Target, a thiol-disulfide oxidoreductase from Actinomycetota: MRPLMIFDGDCGFCTASVNVIRRWIRPDCDIEPWQYTDLPQFNLTPEECTQAVQFVDANRRVSSGSRAVMAMLRTAPLPWPVVGAIGDLPGIAWVANRTYKWIALNREKLPGSTPACSVPAA

Starting nanobody binder, numbered sequentially along its chain: QVQLVESGGGLVQAGGSLRLSCAASGFTSRVWRMEWYRQAPGKEREGVALIYGGGHGTRYADSVKGRFTISRDNAKNTVYLQMNSLKPEDTAVYYCNVASFDRGVLPEEYWGQGTQVTVSA

Modelled complex:
Amino acid sequence: MRPLMIFDGDCGFCTASVNVIRRWIRPDCDIEPWQYTDLPQFNLTPEECTQAVQFVDANRRVSSGSRAVMAMLRTAPLPWPVVGAIGDLPGIAWVANRTYKWIALNREKLPGSTPACSVPAA
Amino acid sequence: QVQLVESGGGLVQAGGSLRLSCAASGFTSRVWRMEWYRQAPGKEREGVALIYGGGHGTRYADSVKGRFTISRDNAKNTVYLQMNSLKPEDTAVYYCNVASFDRGVLPEEYWGQGTQVTVSA
């Protein structure tokens, strides 16, 4: 299968990030909102996809969060695979994971957040 | 070119029912979320109901939960809002909103022109 990046379509920051990725990074993978995706086939839940971006490789192996971002970069034109490889180095991967978690916890405060894309009381 | 056509609005007595339709045409992309919004005169536009395209269910505003039902015909790219037990407070212009994605194209949202729903006491 083609590699697949799964993001939260109702998240404004996540959608804005996908826009940057498509325009400037141009990875060789499909990108879908989890709201469209048949998640059980990848053993994913809506909750997991809401908490972190997911990346499914050609062998159906799933990575999440910062690891998913680095895996996505590995599919892009040079120099992005180098950035992905460096980001997976042990010390750097730990920092990237902590940075990702901080961003994920504060994404409502970031540009492009989604206050009203969906019914508020849901 | 993308077009959203709302229909089914009108005047109804309190306690009555209406069924709104939003037919989406001209999409070459995948529709992943369809929503209904409403805006009463002098008030901000508010979300009413939504339905996801991937089988991930529906959501409703608390003020309409149990009275309104959203449904979708994927073959026709049409979303319906069945409004039962209508109240004068439901009087508003109802708007259809459709979100799509495809092929390295940015996710996009489209709005319909709106259909008036008036509920008399």

All structures and changes in binding described here were computed, not measured.

## Variant 1

The CDR3 swap R103->Y was expected to enhance affinity over the starting design. The arginine had only grazed the target's R22, whereas the tyrosine packed against target D30 and E32 and hydrogen-bonded to E32. Removing a positive charge near R22 may also have helped. Although binder R59 lost its contact with target A122, this variant became the reference.

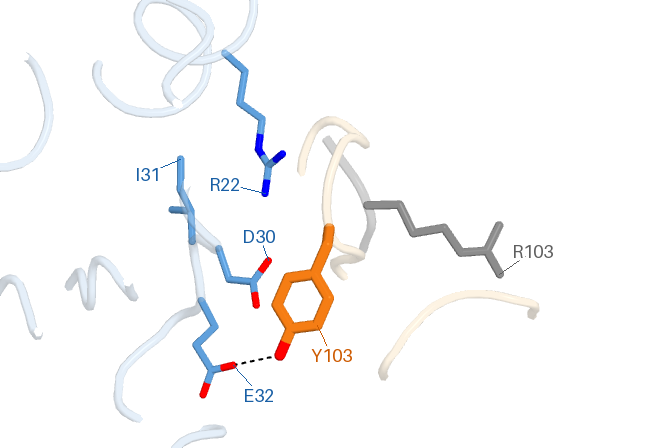
R103->Y near target R22, D30, I31 and E32, with the old side chain in gray, the new one in orange and target residues in blue. In every panel, a dashed line is a polar contact in that particular model; the text goes by what most predictions agree on, which may be fewer bonds.

## Variant 2

Together, F101->T, Y103->A and L106->F in CDR3 were computed to be strongly unfavorable. No reliable binding pose emerged. In the reference, F101 had rested on target E32, P33 and Y36, Y103 on D30 and E32, and L106 on N19 and R22. Removing two aromatic rings plausibly cost much of that packing, though the swaps could not be judged separately.

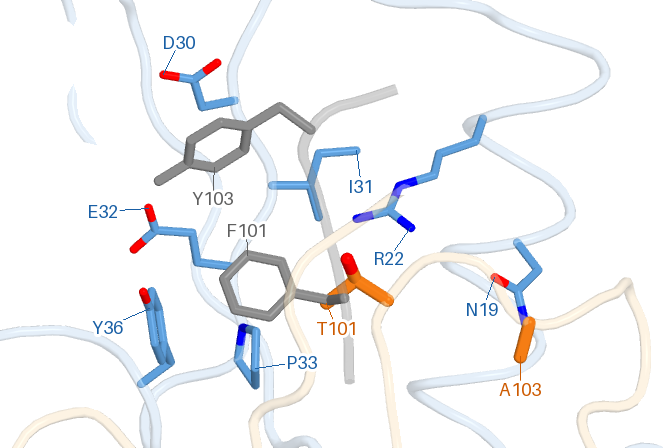
F101->T and Y103->A, with target N19, R22, D30, I31, E32, P33 and Y36.

## Variant 3

Another CDR3 set, F101->Y, Y103->R and P107->G, was expected to reduce affinity sharply. The complex could not be modelled with confidence. The set undid the earlier gain at 103, added a hydroxyl to the ring at 101, and replaced a rigid proline lying on target T15 with a flexible glycine. Any of these could have contributed.

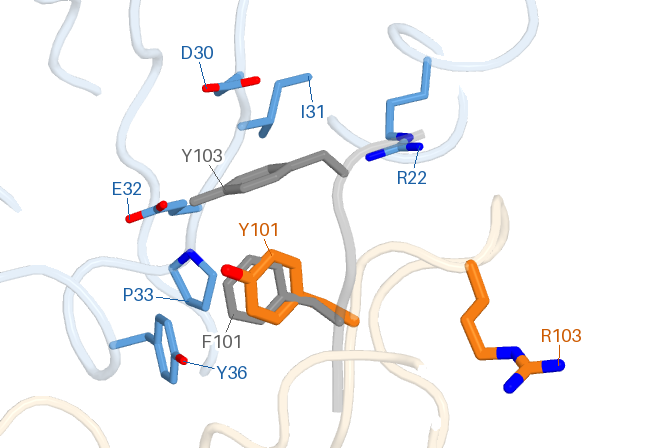
F101->Y and Y103->R, with target R22, D30, I31, E32, P33 and Y36.

## Variant 4

Combining the framework swaps E46->T and A49->Y with L106->T in CDR3 was computed to be highly unfavorable. The old framework residues had merely brushed target S118 and V119, while L106 had packed on N19 and R22. A tyrosine might have crowded the framework, and threonine offered less nonpolar surface than leucine, but without a dependable pose the cause stayed open.

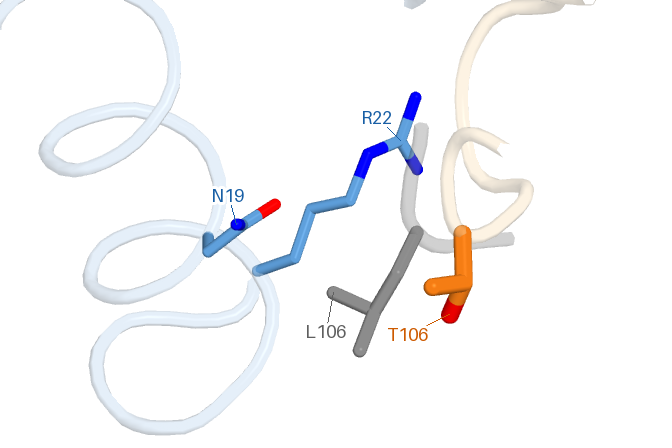
L106->T beside target N19 and R22, with the variant laid onto the earlier design's pose.

## Variant 5

G53->T in CDR2, paired with P107->H in CDR3, was expected to enhance affinity. T53 made only glancing contact with target Q35 and Y36, and H107 lay against target T15 as the proline had. The clearest difference was elsewhere, in a new backbone hydrogen bond between binder Y103 and target R22. CDR3 may have settled differently, though neither swap could be credited alone. Both were kept in the new reference.

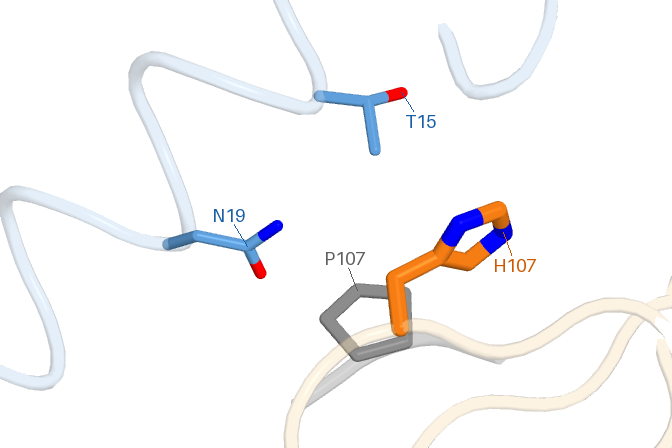
P107->H beside target T15 and N19.

## Variant 6

The CDR3 swap L106->P was expected to leave affinity essentially unchanged. Leucine had packed on target N19, while proline only skimmed N19 and R22. Binder H107 gained contact with target F7, but binder W32 lost its packing on D10, and the backbone hydrogen bonds from binder G54 to Q35 and binder Y103 to R22 disappeared. The reference was retained.

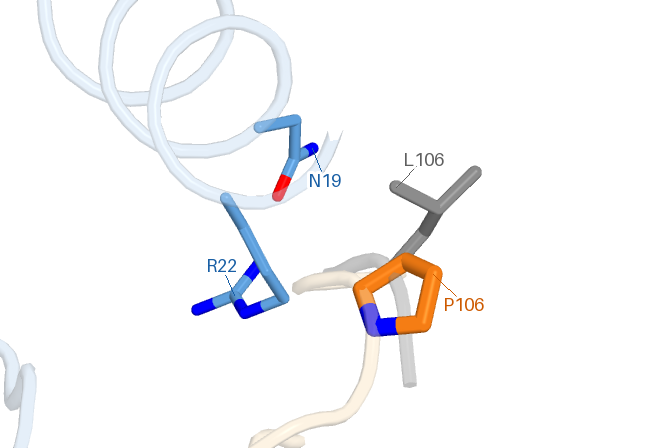
L106->P beside target N19 and R22.

## Variant 7

G104->L, also in CDR3, was computed to be favorable. The glycine had made no lasting contact with the target, whereas L104 formed a backbone hydrogen bond with target R22. Since the bond did not involve the leucine side chain, the benefit may have come from restricting a flexible stretch of loop to a useful shape. This became the reference.

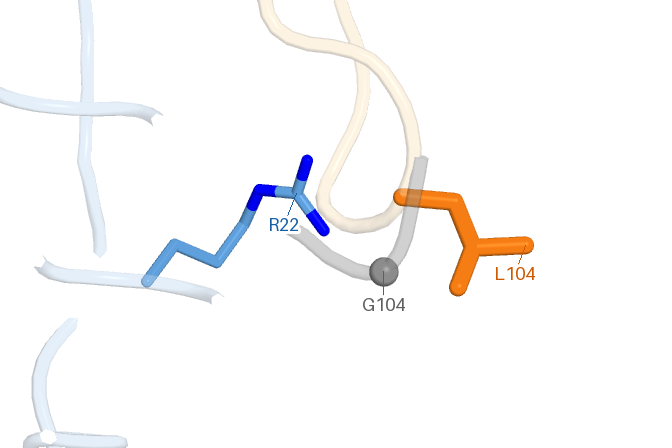
G104->L beside target R22.

## Variant 8

L106->P was tried again, now alongside L104, and was expected to enhance affinity. In this reference, L106 already packed on target V18, N19 and I31. Proline kept all of these and added R22, and binder H107 gained a backbone hydrogen bond to N19. The costs were the salt bridge from binder R30 to target E32 and the backbone hydrogen bonds from binder G54 to Q35 and binder L104 to R22.

The same swap had been neutral with glycine at 104, suggesting that proline's rigidity paid off only once the loop sat against the patch around target V18 and I31. P106 was carried forward.

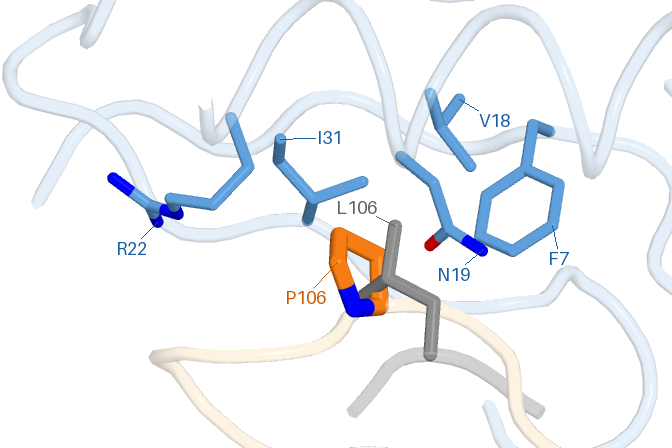
L106->P among target F7, V18, N19, R22 and I31.

## Variant 9

The framework swap G47->Q, with V105->T and H107->L in CDR3, was expected to reduce affinity. Q47 lost the glycine's backbone hydrogen bond to target S118 and only grazed V119. T105 gained a backbone hydrogen bond to target R22, and L107 kept the histidine's contacts while adding target F7. Further contacts formed elsewhere, but binder P106 came away from V18 and R22, and binder L50 from V119. That lost packing may have outweighed the additions, and the reference stood.

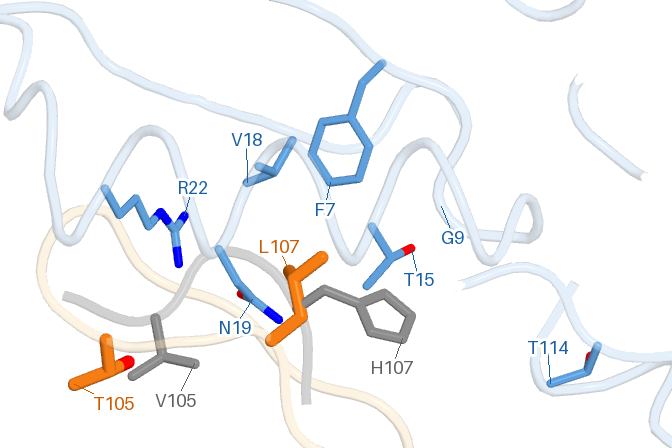
H107->L and V105->T, with target F7, G9, T15, V18, N19, R22 and T114.

## Variant 10

Y52->R in CDR2, with L104->Y and P106->F in CDR3, was computed to be very unfavorable. No trustworthy pose was found. Y52 had hydrogen-bonded to target D10 and packed on D10 and Q35, P106 had sat against V18, N19, R22 and I31, and L104 had been marginal to the interface. Two well-seated residues changed at once, so even arginine's potential attraction to D10 could not be assessed.

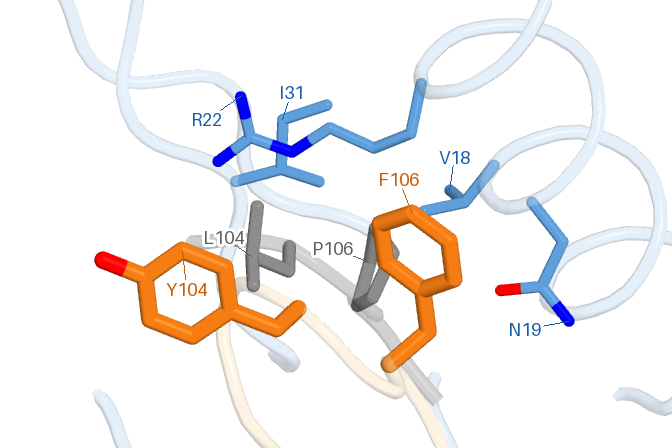
P106->F and L104->Y, with target V18, N19, R22 and I31.

## Variant 11

On its own, Y52->L was expected to reduce affinity greatly. This one CDR2 swap left the binder without a credible pose. Leucine is hydrophobic but has neither the hydroxyl to bond with target D10 nor the flat ring to lie against D10 and Q35. The position probably depended on one or both features.

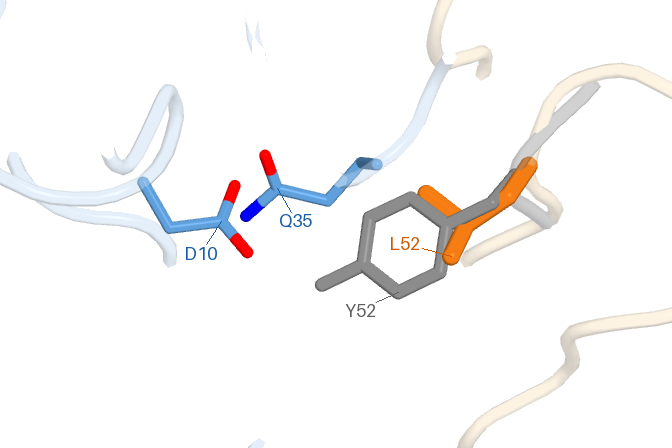
Y52->L beside target D10 and Q35, with the variant laid onto the earlier design's pose.

## Variant 12

Framework G47->N plus CDR3 P106->E was computed to be strongly unfavorable. Like glutamine before it, N47 lost the bond to target S118 and made only slight contact with V119. E106 retained target N19 but gave up V18, R22 and I31, suggesting that a flexible, charged side chain suited this partly hydrophobic patch poorly, despite the nearby arginine. New hydrogen bonds from binder G54, D102 and Y103 did not compensate, and the two swaps' effects could not be separated.

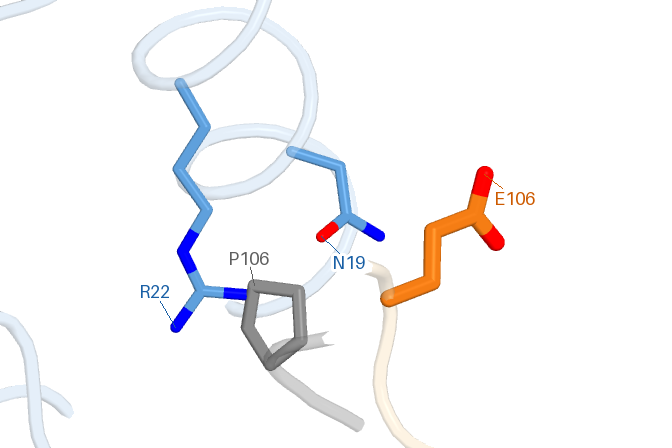
P106->E beside target N19 and R22, with the old binder laid onto the new pose.

## Variant 13

The single CDR3 swap F101->Y was expected to reduce affinity substantially. Tyrosine packed on target E32, P33 and Y36 just as phenylalanine had, so the contacts did not explain the drop. Possibly the added hydroxyl was shielded from water without finding a partner. The same swap may have contributed to the result of variant 3.

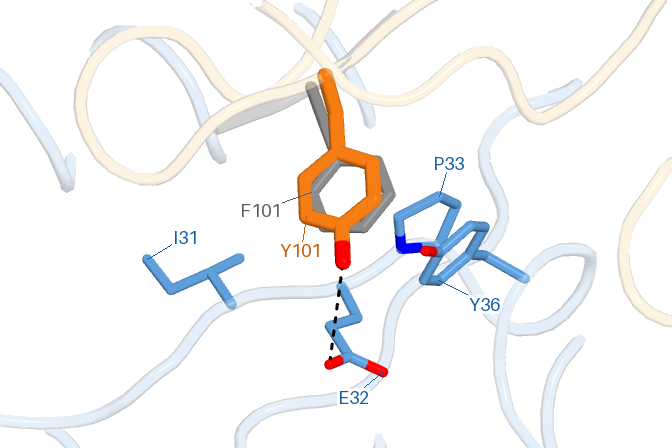
F101->Y among target I31, E32, P33 and Y36.

## Variant 14

V48->K and A49->S in the framework, together with Y52->S in CDR2, were computed to be highly unfavorable. The binder could not be placed reliably. V48 and A49 had had little contact with target V119, though a lysine at the normally buried position 48 could have disturbed the fold. Serine at 52 kept a hydroxyl but lacked the ring and reach that tyrosine had brought to target D10 and Q35, a plausible cause given variant 11.

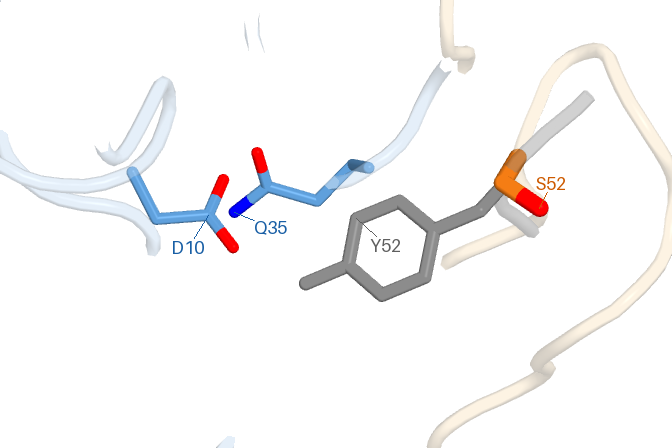
Y52->S beside target D10 and Q35, with the variant laid onto the earlier design's pose.

## Variant 15

G47->A in the framework, G54->A in CDR2 and D102->S in CDR3 were jointly expected to enhance affinity. A47 traded the backbone hydrogen bond to target S118 for packing on V119, which glutamine and asparagine had not achieved. A54 packed on target Y36, where glycine had only brushed Q35 and Y36. Neither aspartate nor serine at 102 held a steady contact. The added methyl groups plausibly filled small gaps, although no swap was tested alone. All three entered the reference.

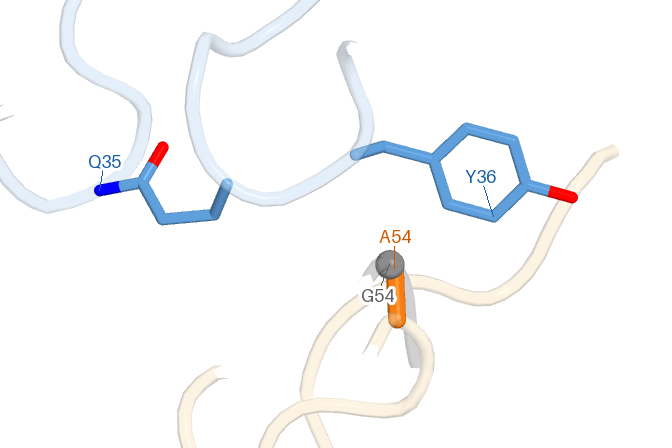
G54->A beside target Q35 and Y36.

## Variant 16

The CDR3 swap P106->W was computed to be very unfavorable. Tryptophan kept target V18 and reached F7 and P33, but lost N19, R22 and I31, and binder H107 lost its backbone hydrogen bond to N19. Binder W32 gained packing on target D10, and binder H56 gained hydrogen bonds to the backbone of W34 and T37, yet these did not offset the loss. The bulky ring probably unseated the loop from the target helix.

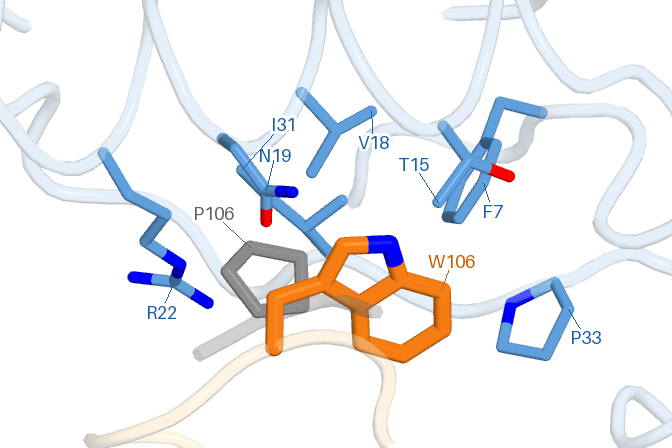
P106->W among target F7, T15, V18, N19, R22, I31 and P33.

## The final design

Variant 15 was the best overall and was expected to have much greater affinity than the start. It carried G47->A, G53->T, G54->A, D102->S, R103->Y, G104->L, L106->P and P107->H, and its interface was modelled with confidence.

Final sequence: QVQLVESGGGLVQAGGSLRLSCAASGFTSRVWRMEWYRQAPGKEREAVALIYTAGHGTRYADSVKGRFTISRDNAKNTVYLQMNSLKPEDTAVYYCNVASFSYLVPHEEYWGQGTQVTVSA

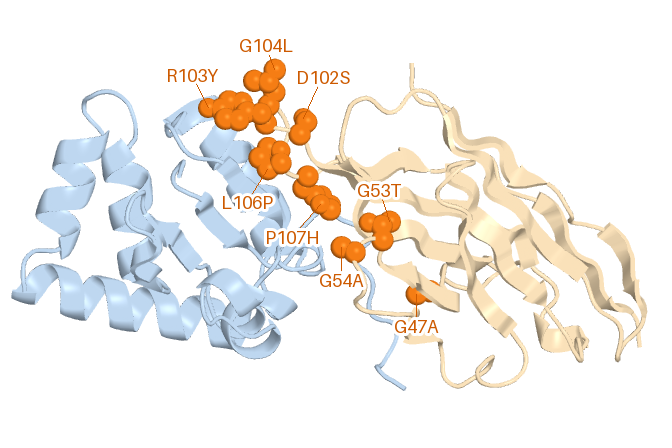
The final complex, with the target in pale blue, the binder in pale orange and side chains differing from the start as orange spheres.

## What the predictions favored

Around target D10 and E32 to Y36, the predictions favored aromatic side chains on the binder. Y52 supplied a ring and a hydrogen bond to D10, and F101 a ring without a hydroxyl against E32, P33 and Y36. Binder W32 and H56 added packing, R30 lay on Y36, and R33 formed a salt bridge with D10, though these four were never varied.

Along the target helix from T15 to R22, they favored a compact, apparently more constrained CDR3. This meant tyrosine rather than arginine at 103, which ended up against R22, leucine rather than glycine at 104, and proline at 106 against V18, N19, R22 and I31. Binder H107 lay on T15 and made a backbone hydrogen bond to N19. Alanines at binder 47 and 54 fitted against target V119 and Y36, with support only from a combined variant.

The clearest things to avoid were leucine at binder 52, tyrosine at 101 and tryptophan at 106. Other replacements of Y52, glutamate at 106 and amide side chains at 47 appeared only in unfavorable combinations. Extra hydrogen bonds did not rescue predicted affinity in any variant that lost the close packing at 106.